The target was the ADD domain of rat DNA (cytosine-5)-methyltransferase 3-like.

Target sequence: EVNVNQRNIEDICLCCGSLQVYAQHPLFEGGICAPCKDKFLETLFLYDEDGHQSYCTICCSGHTLFICESPDCTRCYCFECVDILVGPGTSERINAMACWVCFLCLPFSRSGLLQRRKKWRHQLKAFHDREGA

Starting minibinder: PSFPERVEELRRRILTALANMQRLRRLYIEAGMDARSINYIRMPIQQLIRLAAMIEVASTEYEWARIRRHVKQHEKDDAFYLQKLRDFLANN

Predicted complex (target, then binder):
């Protein structure tokens, strides 16, 4: 049983909570385990016939997603990830909003336990180049 | 299809998804699912109600497309919530 408040978030997989961290998550402070890294890379460029992404940016779940309304963003976040990583009640607050923008689009980098990485776009590209094809 | 035809088709999809989720929520309650599970299934119901209101006043391609993207996502969730119910019943 793991208490995130007593551990360095870099030592915990943001996607599933595993302590077997393989690498740093490229978007937010925190780790990513090997199975979740594979799933993350697999879903990073998975677009449906309309050009939309349909997987949670954090855990890669294909279900129960909030969709960012920023015009230049295609990212989604599931109900559970926002409640766990931002804080209890977050999904209800997002659900009540007519126009929500996500944690990569906000002007501030921190939302609860989620801390956006400095130059996350560059870090994501480097991660993809290092880990993918 | 014409814009009015696309709006009518999308309205029908919204109402179908809403009815499915409302039925699933009733089944969750009857099965004795925990409060967190019932609260989570309530959220897409609330979103679909809002989408049903939005489609009644949608007048542009942008509005239609925005609504459509949310509807597509909710249509994927029916199987997910049904499977969670089945898993719960198998363990209880």
């Amino acid at each position: 049983e793991v208490n995130v408040n007593q551990r360095n978030i870099e030592d915990i997989c943001l996607c599933c909570g595993s302590l077997q961290v393989y690498a740093q998550h490229p978007l937010f402070e925190g780790g990513i385990c090997a199975p979740c890294k594979d799933k993350f890379l697999e879903t990073l460029f998975l677009y449906d016939e309309d050009g939309h992404q349909s997987y949670c940016t954090i855990c890669c779940s294909g279900h129960t997603l909030f969709i960012c309304e920023s015009p230049d963003c295609t990212r989604c976040y599931c109900f559970e990830c926002v409640d766990i990583l931002v804080g209890p009640g977050t999904s209800e607050r997002i659900n009540a909003m007519a126009c929500w923008v996500c944690f990569l689009c906000l002007p501030f980098s921190r939302s609860g336990l989620l801390q956006r990485r400095k130059k996350w776009r560059h870090q994501l590209k480097a991660f993809h180049d290092r880990e993918g094809a | 299809p014409s814009f009015p035809e696309r709006v009518e088709e999308l309205r029908r999809r919204i109402l179908t998804a809403l009815a499915n989720m409302q039925r699933l929520r009733r089944l969750y309650i009857e099965a004795g699912m925990d409060a967190r599970s019932i609260n989570y299934i309530r959220m897409p119901i609330q979103q679909l109600i809002r989408l049903a209101a939005m489609i009644e006043v949608a007048s542009t391609e942008y509005e239609w497309a925005r609504i459509r993207r949310h509807v597509k996502q909710h249509e994927k969730d029916d199987a997910f919530y049904l499977q969670k119910l089945r898993d719960f019943l198998a363990n209880n």

All structures and binding effects here were computed rather than measured.

## Candidate 1

With Met43Arg + Gln47Tyr + Arg69His, predicted binding fell sharply. In the parent, Met43 lay against target Phe79, Gln47 hydrogen-bonded to target Asn95, and Arg69 rested on target His52 and Ile67. The variant could not be placed reliably, so its contacts were unknown, though a charge beside Phe79's ring may have been costly.

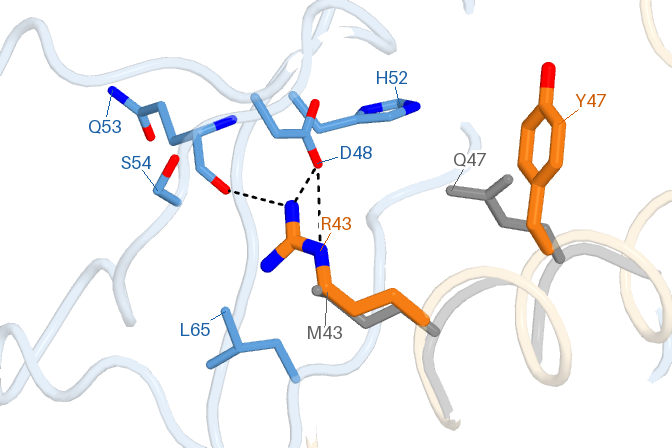
Met43Arg + Gln47Tyr with the parent overlaid on the new pose, old side chains gray, new ones orange, and target Asp48, His52, Gln53, Ser54 and Leu65 blue. In every panel, a dashed line is a polar contact in that particular model; the text counts only contacts that most of the models share.

## Candidate 2

Introduced into the same parent, Gln47Val + Arg66Glu + Asp77Thr severely impaired modelled binding. No trustworthy pose emerged. Valine could not supply Gln47's hydrogen bond to target Asn95, and glutamate plausibly repelled target Glu69, Arg66's salt-bridge partner. Asp77's bond to the target's Thr64 backbone was also at risk.

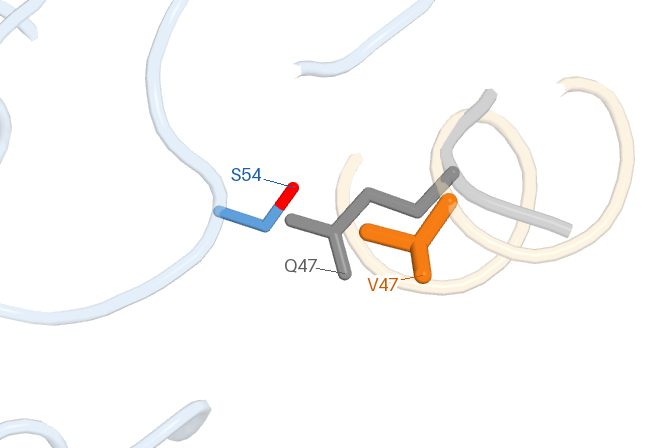
Gln47Val near target Ser54, with the parent overlaid on the new pose.

## Candidate 3

Predicted affinity for the Arg69Ser + Gln73Thr + Phe80Asn variant dropped steeply, and its placement was uncertain. The parent's Arg69 and Gln73 had hydrogen-bonded to the target backbone, while its Phe80 covered target His63 and Thr64. The smaller replacements probably lacked the reach to hold binder helix 3 there.

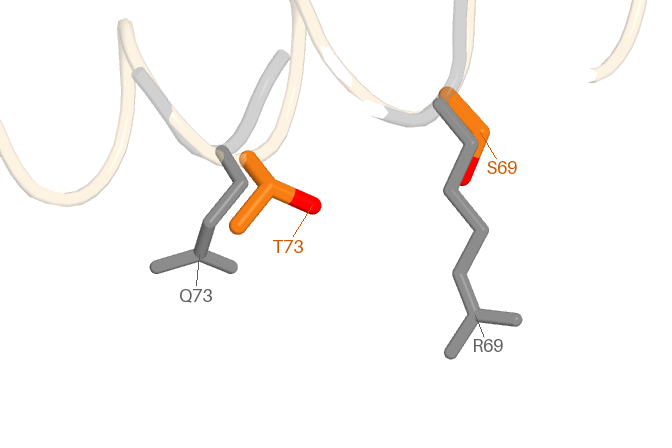
Arg69Ser + Gln73Thr, with the parent overlaid on the new pose.

## Candidate 4

Ala17Val + Tyr40Phe + Gln46Glu was likely an improvement, and became the parent. Lacking tyrosine's hydroxyl, Phe40 gave up a hydrogen bond to target Asp83 and settled against target Phe79. Glu46 kept the bond to target Asn95, whose side chain binder Arg50 now also engaged. Val17 made no lasting contact, and no substitution could be credited alone.

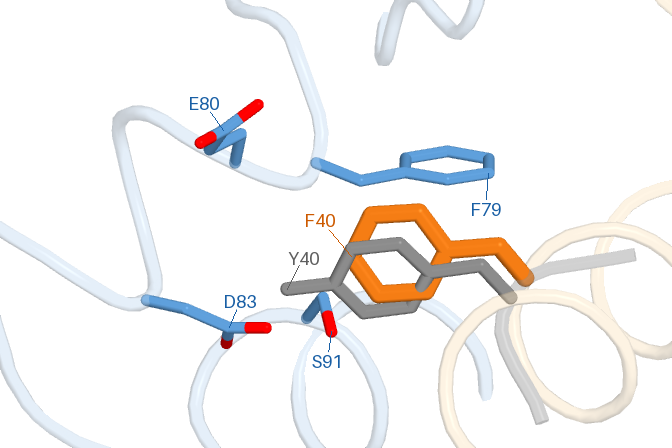
Tyr40Phe beside target Phe79, Glu80, Asp83 and Ser91.

## Candidate 5

Binding after Phe40Tyr + Met43Thr + Lys76Pro was predicted to be far weaker, with no dependable pose. Tyr40 had been tolerated earlier, making the others likelier causes. Threonine offered target Phe79 less surface than methionine, and proline could both distort helix 3 and remove Lys76's bonds to the backbone of target Ser54 and Gly62.

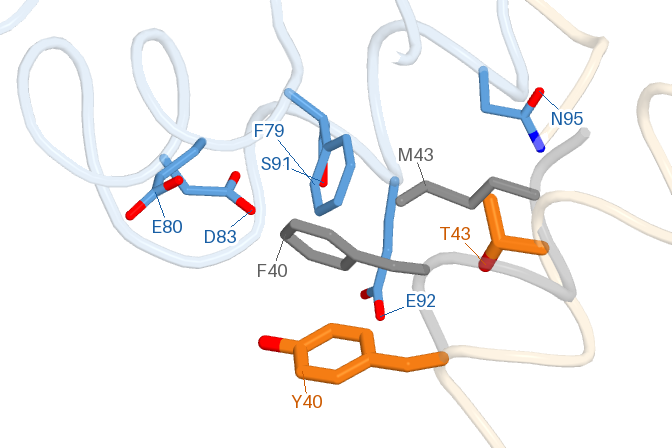
Phe40Tyr + Met43Thr near target Phe79, Asp83, Glu92 and Asn95.

## Candidate 6

After Phe40Tyr + Met43Leu + Trp64Tyr, computed affinity was slightly higher, and all three were carried forward. Tyr40 regained the hydrogen bond to target Asp83 while touching target Phe79 and Glu80. Leu43, nonpolar like methionine, filled the same site among target Phe79, Ser91, Glu92 and Asn95, and its backbone bonded to Asn95. Tyr64 stayed off the interface.

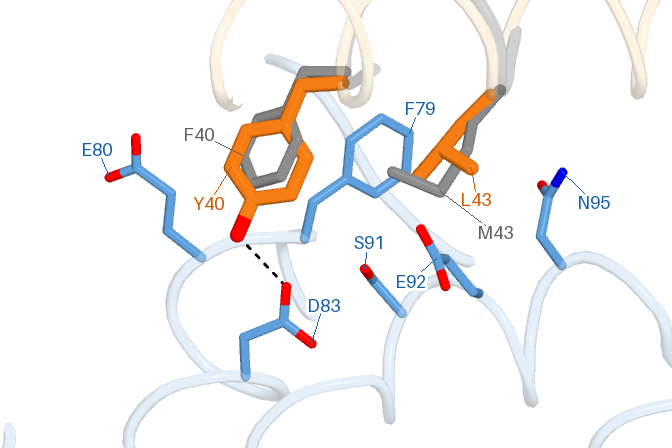
Phe40Tyr + Met43Leu near target Phe79, Asp83, Glu92 and Asn95.

## Candidate 7

With Arg36Lys + Ala79Pro, predicted binding stayed about level, and the parent was kept. Unlike the arginine, Lys36 formed a salt bridge with target Glu80, while binder position 79 remained unengaged. Losses elsewhere, including binder His70's hydrogen bond to target Glu69, may have offset the gain.

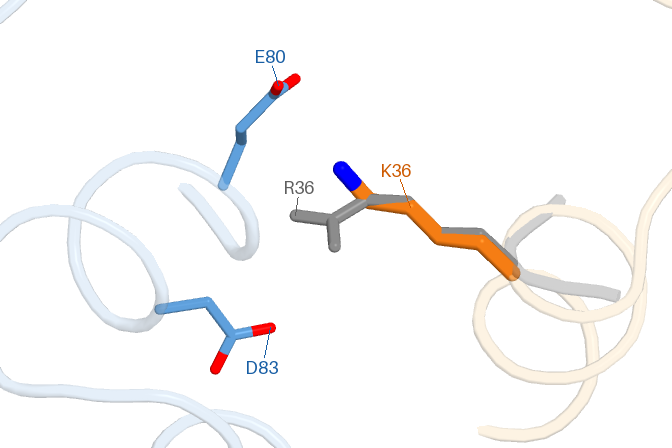
Arg36Lys beside target Glu80 and Asp83.

## Candidate 8

In this binder, Glu5Ala + Asn39Leu + Glu46Gln had little effect on modelled binding and was not retained. Leu39 leaned on target Glu92, which asparagine had only grazed. Gln46 preserved the bond to target Asn95, and Ala5 made no stable contact.

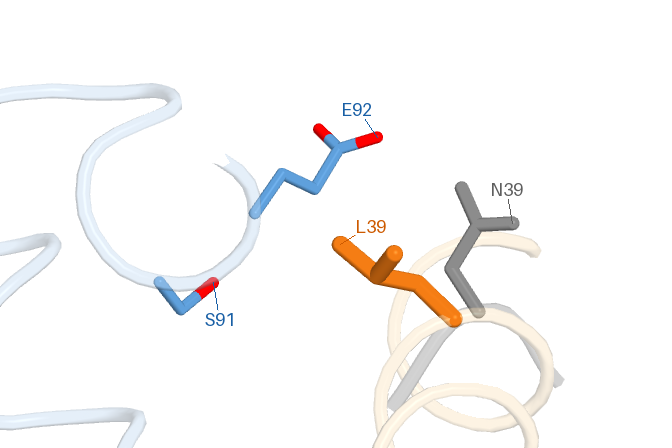
Asn39Leu beside target Ser91 and Glu92.

## Candidate 9

Predicted affinity for the Tyr40Ser + Arg66Lys + Arg69Gln variant fell far below the parent's. Ser40 lost the ring's packing and the bond to target Asp83, and binder Leu43 and Pro44 left target Phe79. Lys66 still paired with target Glu69, and Gln69 still met target His52 and Ile67, but neither reproduced arginine's hydrogen bonds to the target backbone. Both helices probably suffered.

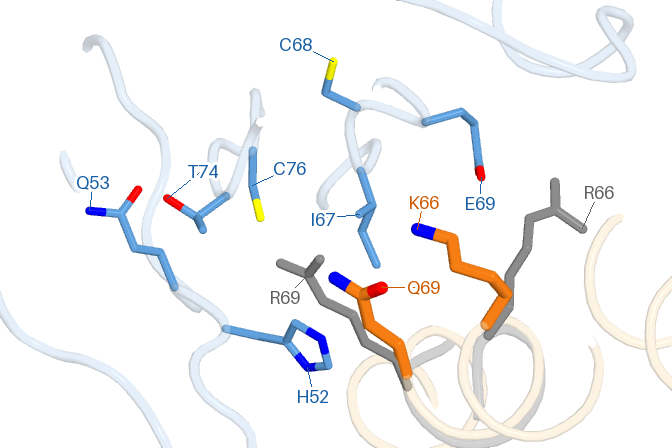
Arg66Lys + Arg69Gln near target His52, Gln53, Ile67, Glu69 and Thr74.

## Candidate 10

Glu46Gln + Ile49Glu + Ala79Val was likely a wash, leaving the parent in place. Either an amide or a carboxylate at binder position 46 could hydrogen-bond to target Asn95, and the other two positions had no consistent target partner before or after.

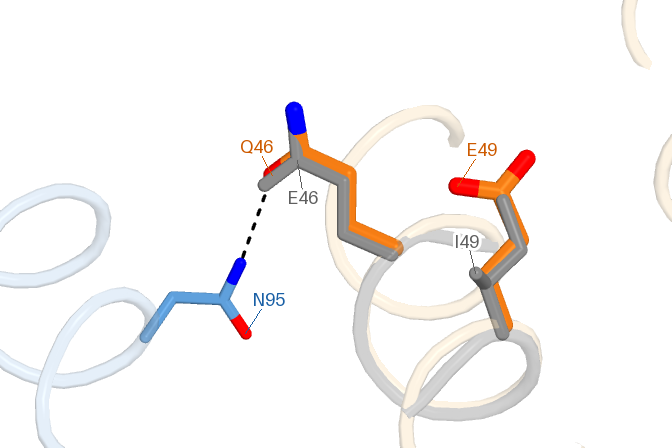
Glu46Gln + Ile49Glu near target Asn95.

## Candidate 11

Binding after Glu9Asp + Tyr40Phe + Leu43Met was predicted to be about the same, so the parent stood. Phe40 and Met43 both contacted target Phe79, while Asp9 stayed uninvolved. Target Asp83 lost its bond to tyrosine but gained a salt bridge with binder Arg36, which may have compensated.

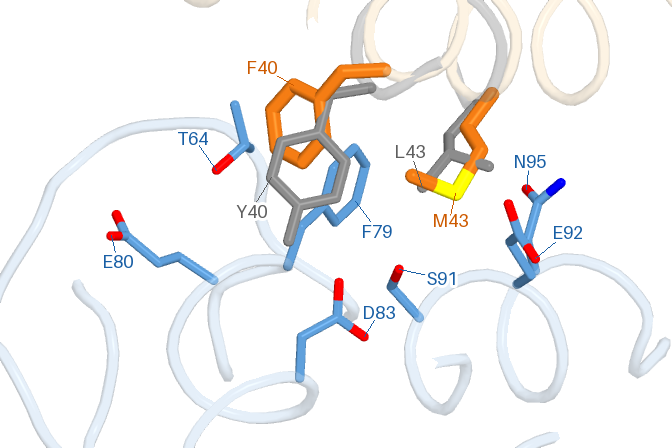
Tyr40Phe + Leu43Met near target Phe79, Asp83, Glu92 and Asn95.

## Candidate 12

After Arg42Asn + Glu46His + Gln47Leu, expected affinity was lower. Neutral Asn42 lost the salt bridge to target Glu92, and His46 and Leu47 merely brushed target Asn95, where their predecessors had hydrogen-bonded. This target helix seemed to need well-matched polar partners.

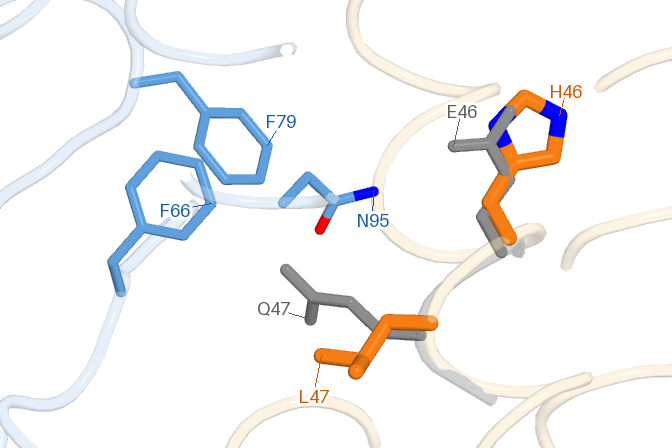
Glu46His + Gln47Leu near target Phe66, Phe79 and Asn95.

## Candidate 13

With Arg36Lys + Asn39Leu, predicted binding went up, giving a new parent. Lys36 came just within reach of target Glu80, and Leu39 replaced asparagine's glancing contact with packing against target Glu92, presumably along its nonpolar stem. Each had appeared in a neutral candidate, so either they helped jointly or their earlier companions had masked a benefit.

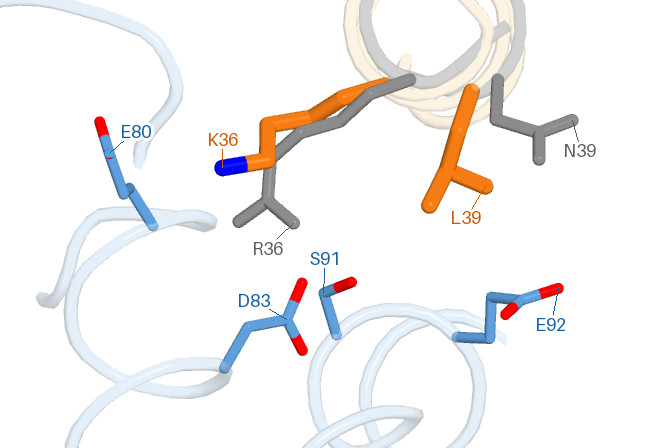
Arg36Lys + Asn39Leu near target Glu80, Asp83, Ser91 and Glu92.

## Candidate 14

Introduced into the new parent, Ala19Glu + Glu46Gln + Arg86Glu impaired modelled binding. Local contacts did not explain this: Gln46 still bonded to target Asn95, and binder positions 19 and 86 had no regular partners. Elsewhere, binder Gln73 slipped off target Leu65. The added negative charge may have suited this acidic site poorly.

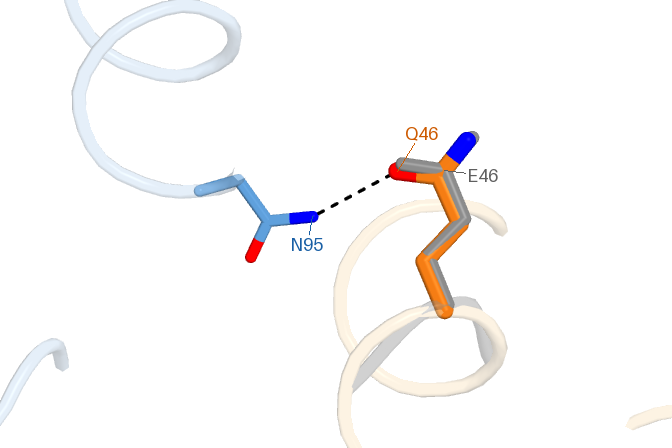
Glu46Gln beside target Asn95.

## Candidate 15

Predicted affinity for the Tyr40Arg + Leu43Asn + Pro44Glu variant plunged. Arg40 stayed on target Phe79 and formed a salt bridge with target Asp83. However, Asn43 left Phe79 and hydrogen-bonded to target Glu92, which lost its bridge to binder Arg42, and Glu44 scarcely reached the ring. New polar contacts apparently could not replace hydrophobic cover.

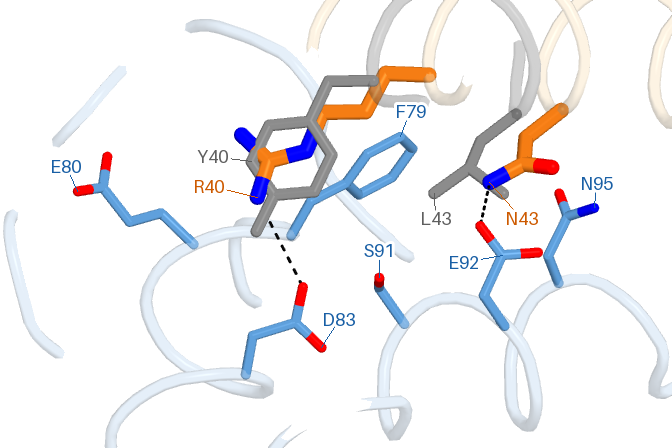
Tyr40Arg + Leu43Asn near target Phe79, Asp83, Glu92 and Asn95.

## Candidate 16

Glu30Ala + Pro44Leu + Glu46Gln was likely a slight improvement, and became the parent. Leu44 kept proline's contact with target Phe79, Gln46 kept the bond to target Asn95, and Ala30 lay outside the interface. Binder Lys76 even lost its bonds to the target backbone, so contacts did not explain the gain. Removing a helical proline or shedding negative charge might have helped.

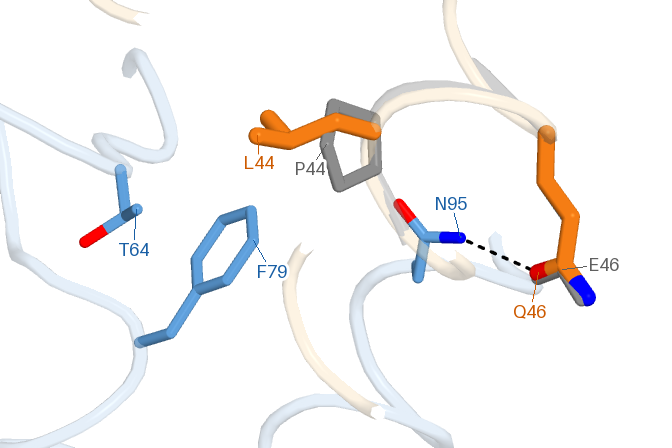
Pro44Leu + Glu46Gln near target Thr64, Phe79 and Asn95.

## Candidate 17

Binding after Tyr40Met + Gln46Lys + Arg50Gln was predicted to be much weaker. Met40 reached target Phe79 but lost the bond to target Asp83. Lys46 only skimmed target Asn95, and Gln50 held just that residue's backbone, where arginine had also bonded to its side chain. Binder Leu39 and Arg42 released target Glu92, suggesting that helix 2 had shifted.

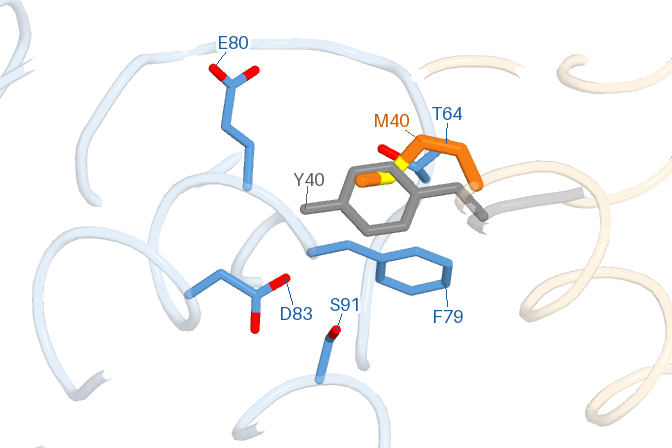
Tyr40Met near target Phe79, Glu80 and Asp83.

## What the predictions favored

Candidate 16 was the best design, with predicted binding far stronger than at the start. It carried Ala17Val + Glu30Ala + Arg36Lys + Asn39Leu + Met43Leu + Pro44Leu + Trp64Tyr, and its interface was modelled with confidence.

Final sequence: PSFPERVEELRRRILTVLANMQRLRRLYIAAGMDAKSILYIRLLIQQLIRLAAMIEVASTEYEYARIRRHVKQHEKDDAFYLQKLRDFLANN

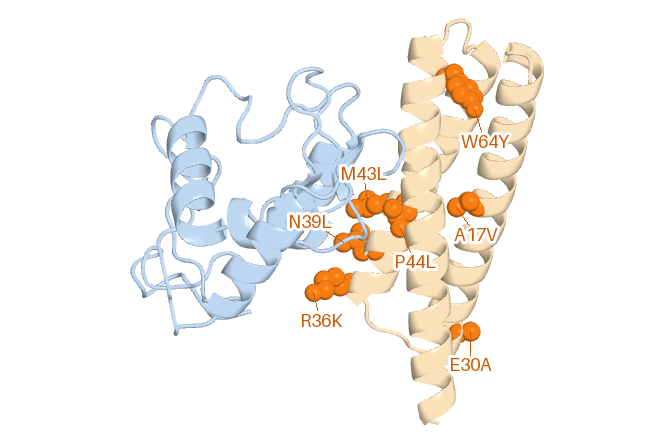
The final complex, with the target pale blue, the binder pale orange and side chains that differ from the start as orange spheres.

On binder helix 2, the predictions favored hydrophobic cover for target Phe79: tyrosine or phenylalanine at 40, leucine or methionine at 43, and leucine or proline at 44. Around that patch, they favored Lys36 near target Glu80, and Leu39 and Arg42 against target Glu92. Target Asn95 was best served by hydrogen bonds from Gln47, Arg50 and either glutamine or glutamate at 46.

On helix 3, the favored design kept its original long, basic side chains. Arg66 paired with target Glu69, Arg68 and Lys72 met the target's acidic Asp48 to Asp50 loop, and Arg69 combined packing with bonds to the target backbone. Binder His70, Gln73, Asp77, Phe80 and Tyr81 lined the target from Gly62 to Ile67.

The predictions disfavored small or charged residues around target Phe79, losing the bonds to target Asn95, shortening helix 3's contact residues and, more tentatively, adding negative charge. Because substitutions always came in groups, each single-position preference remained an inference.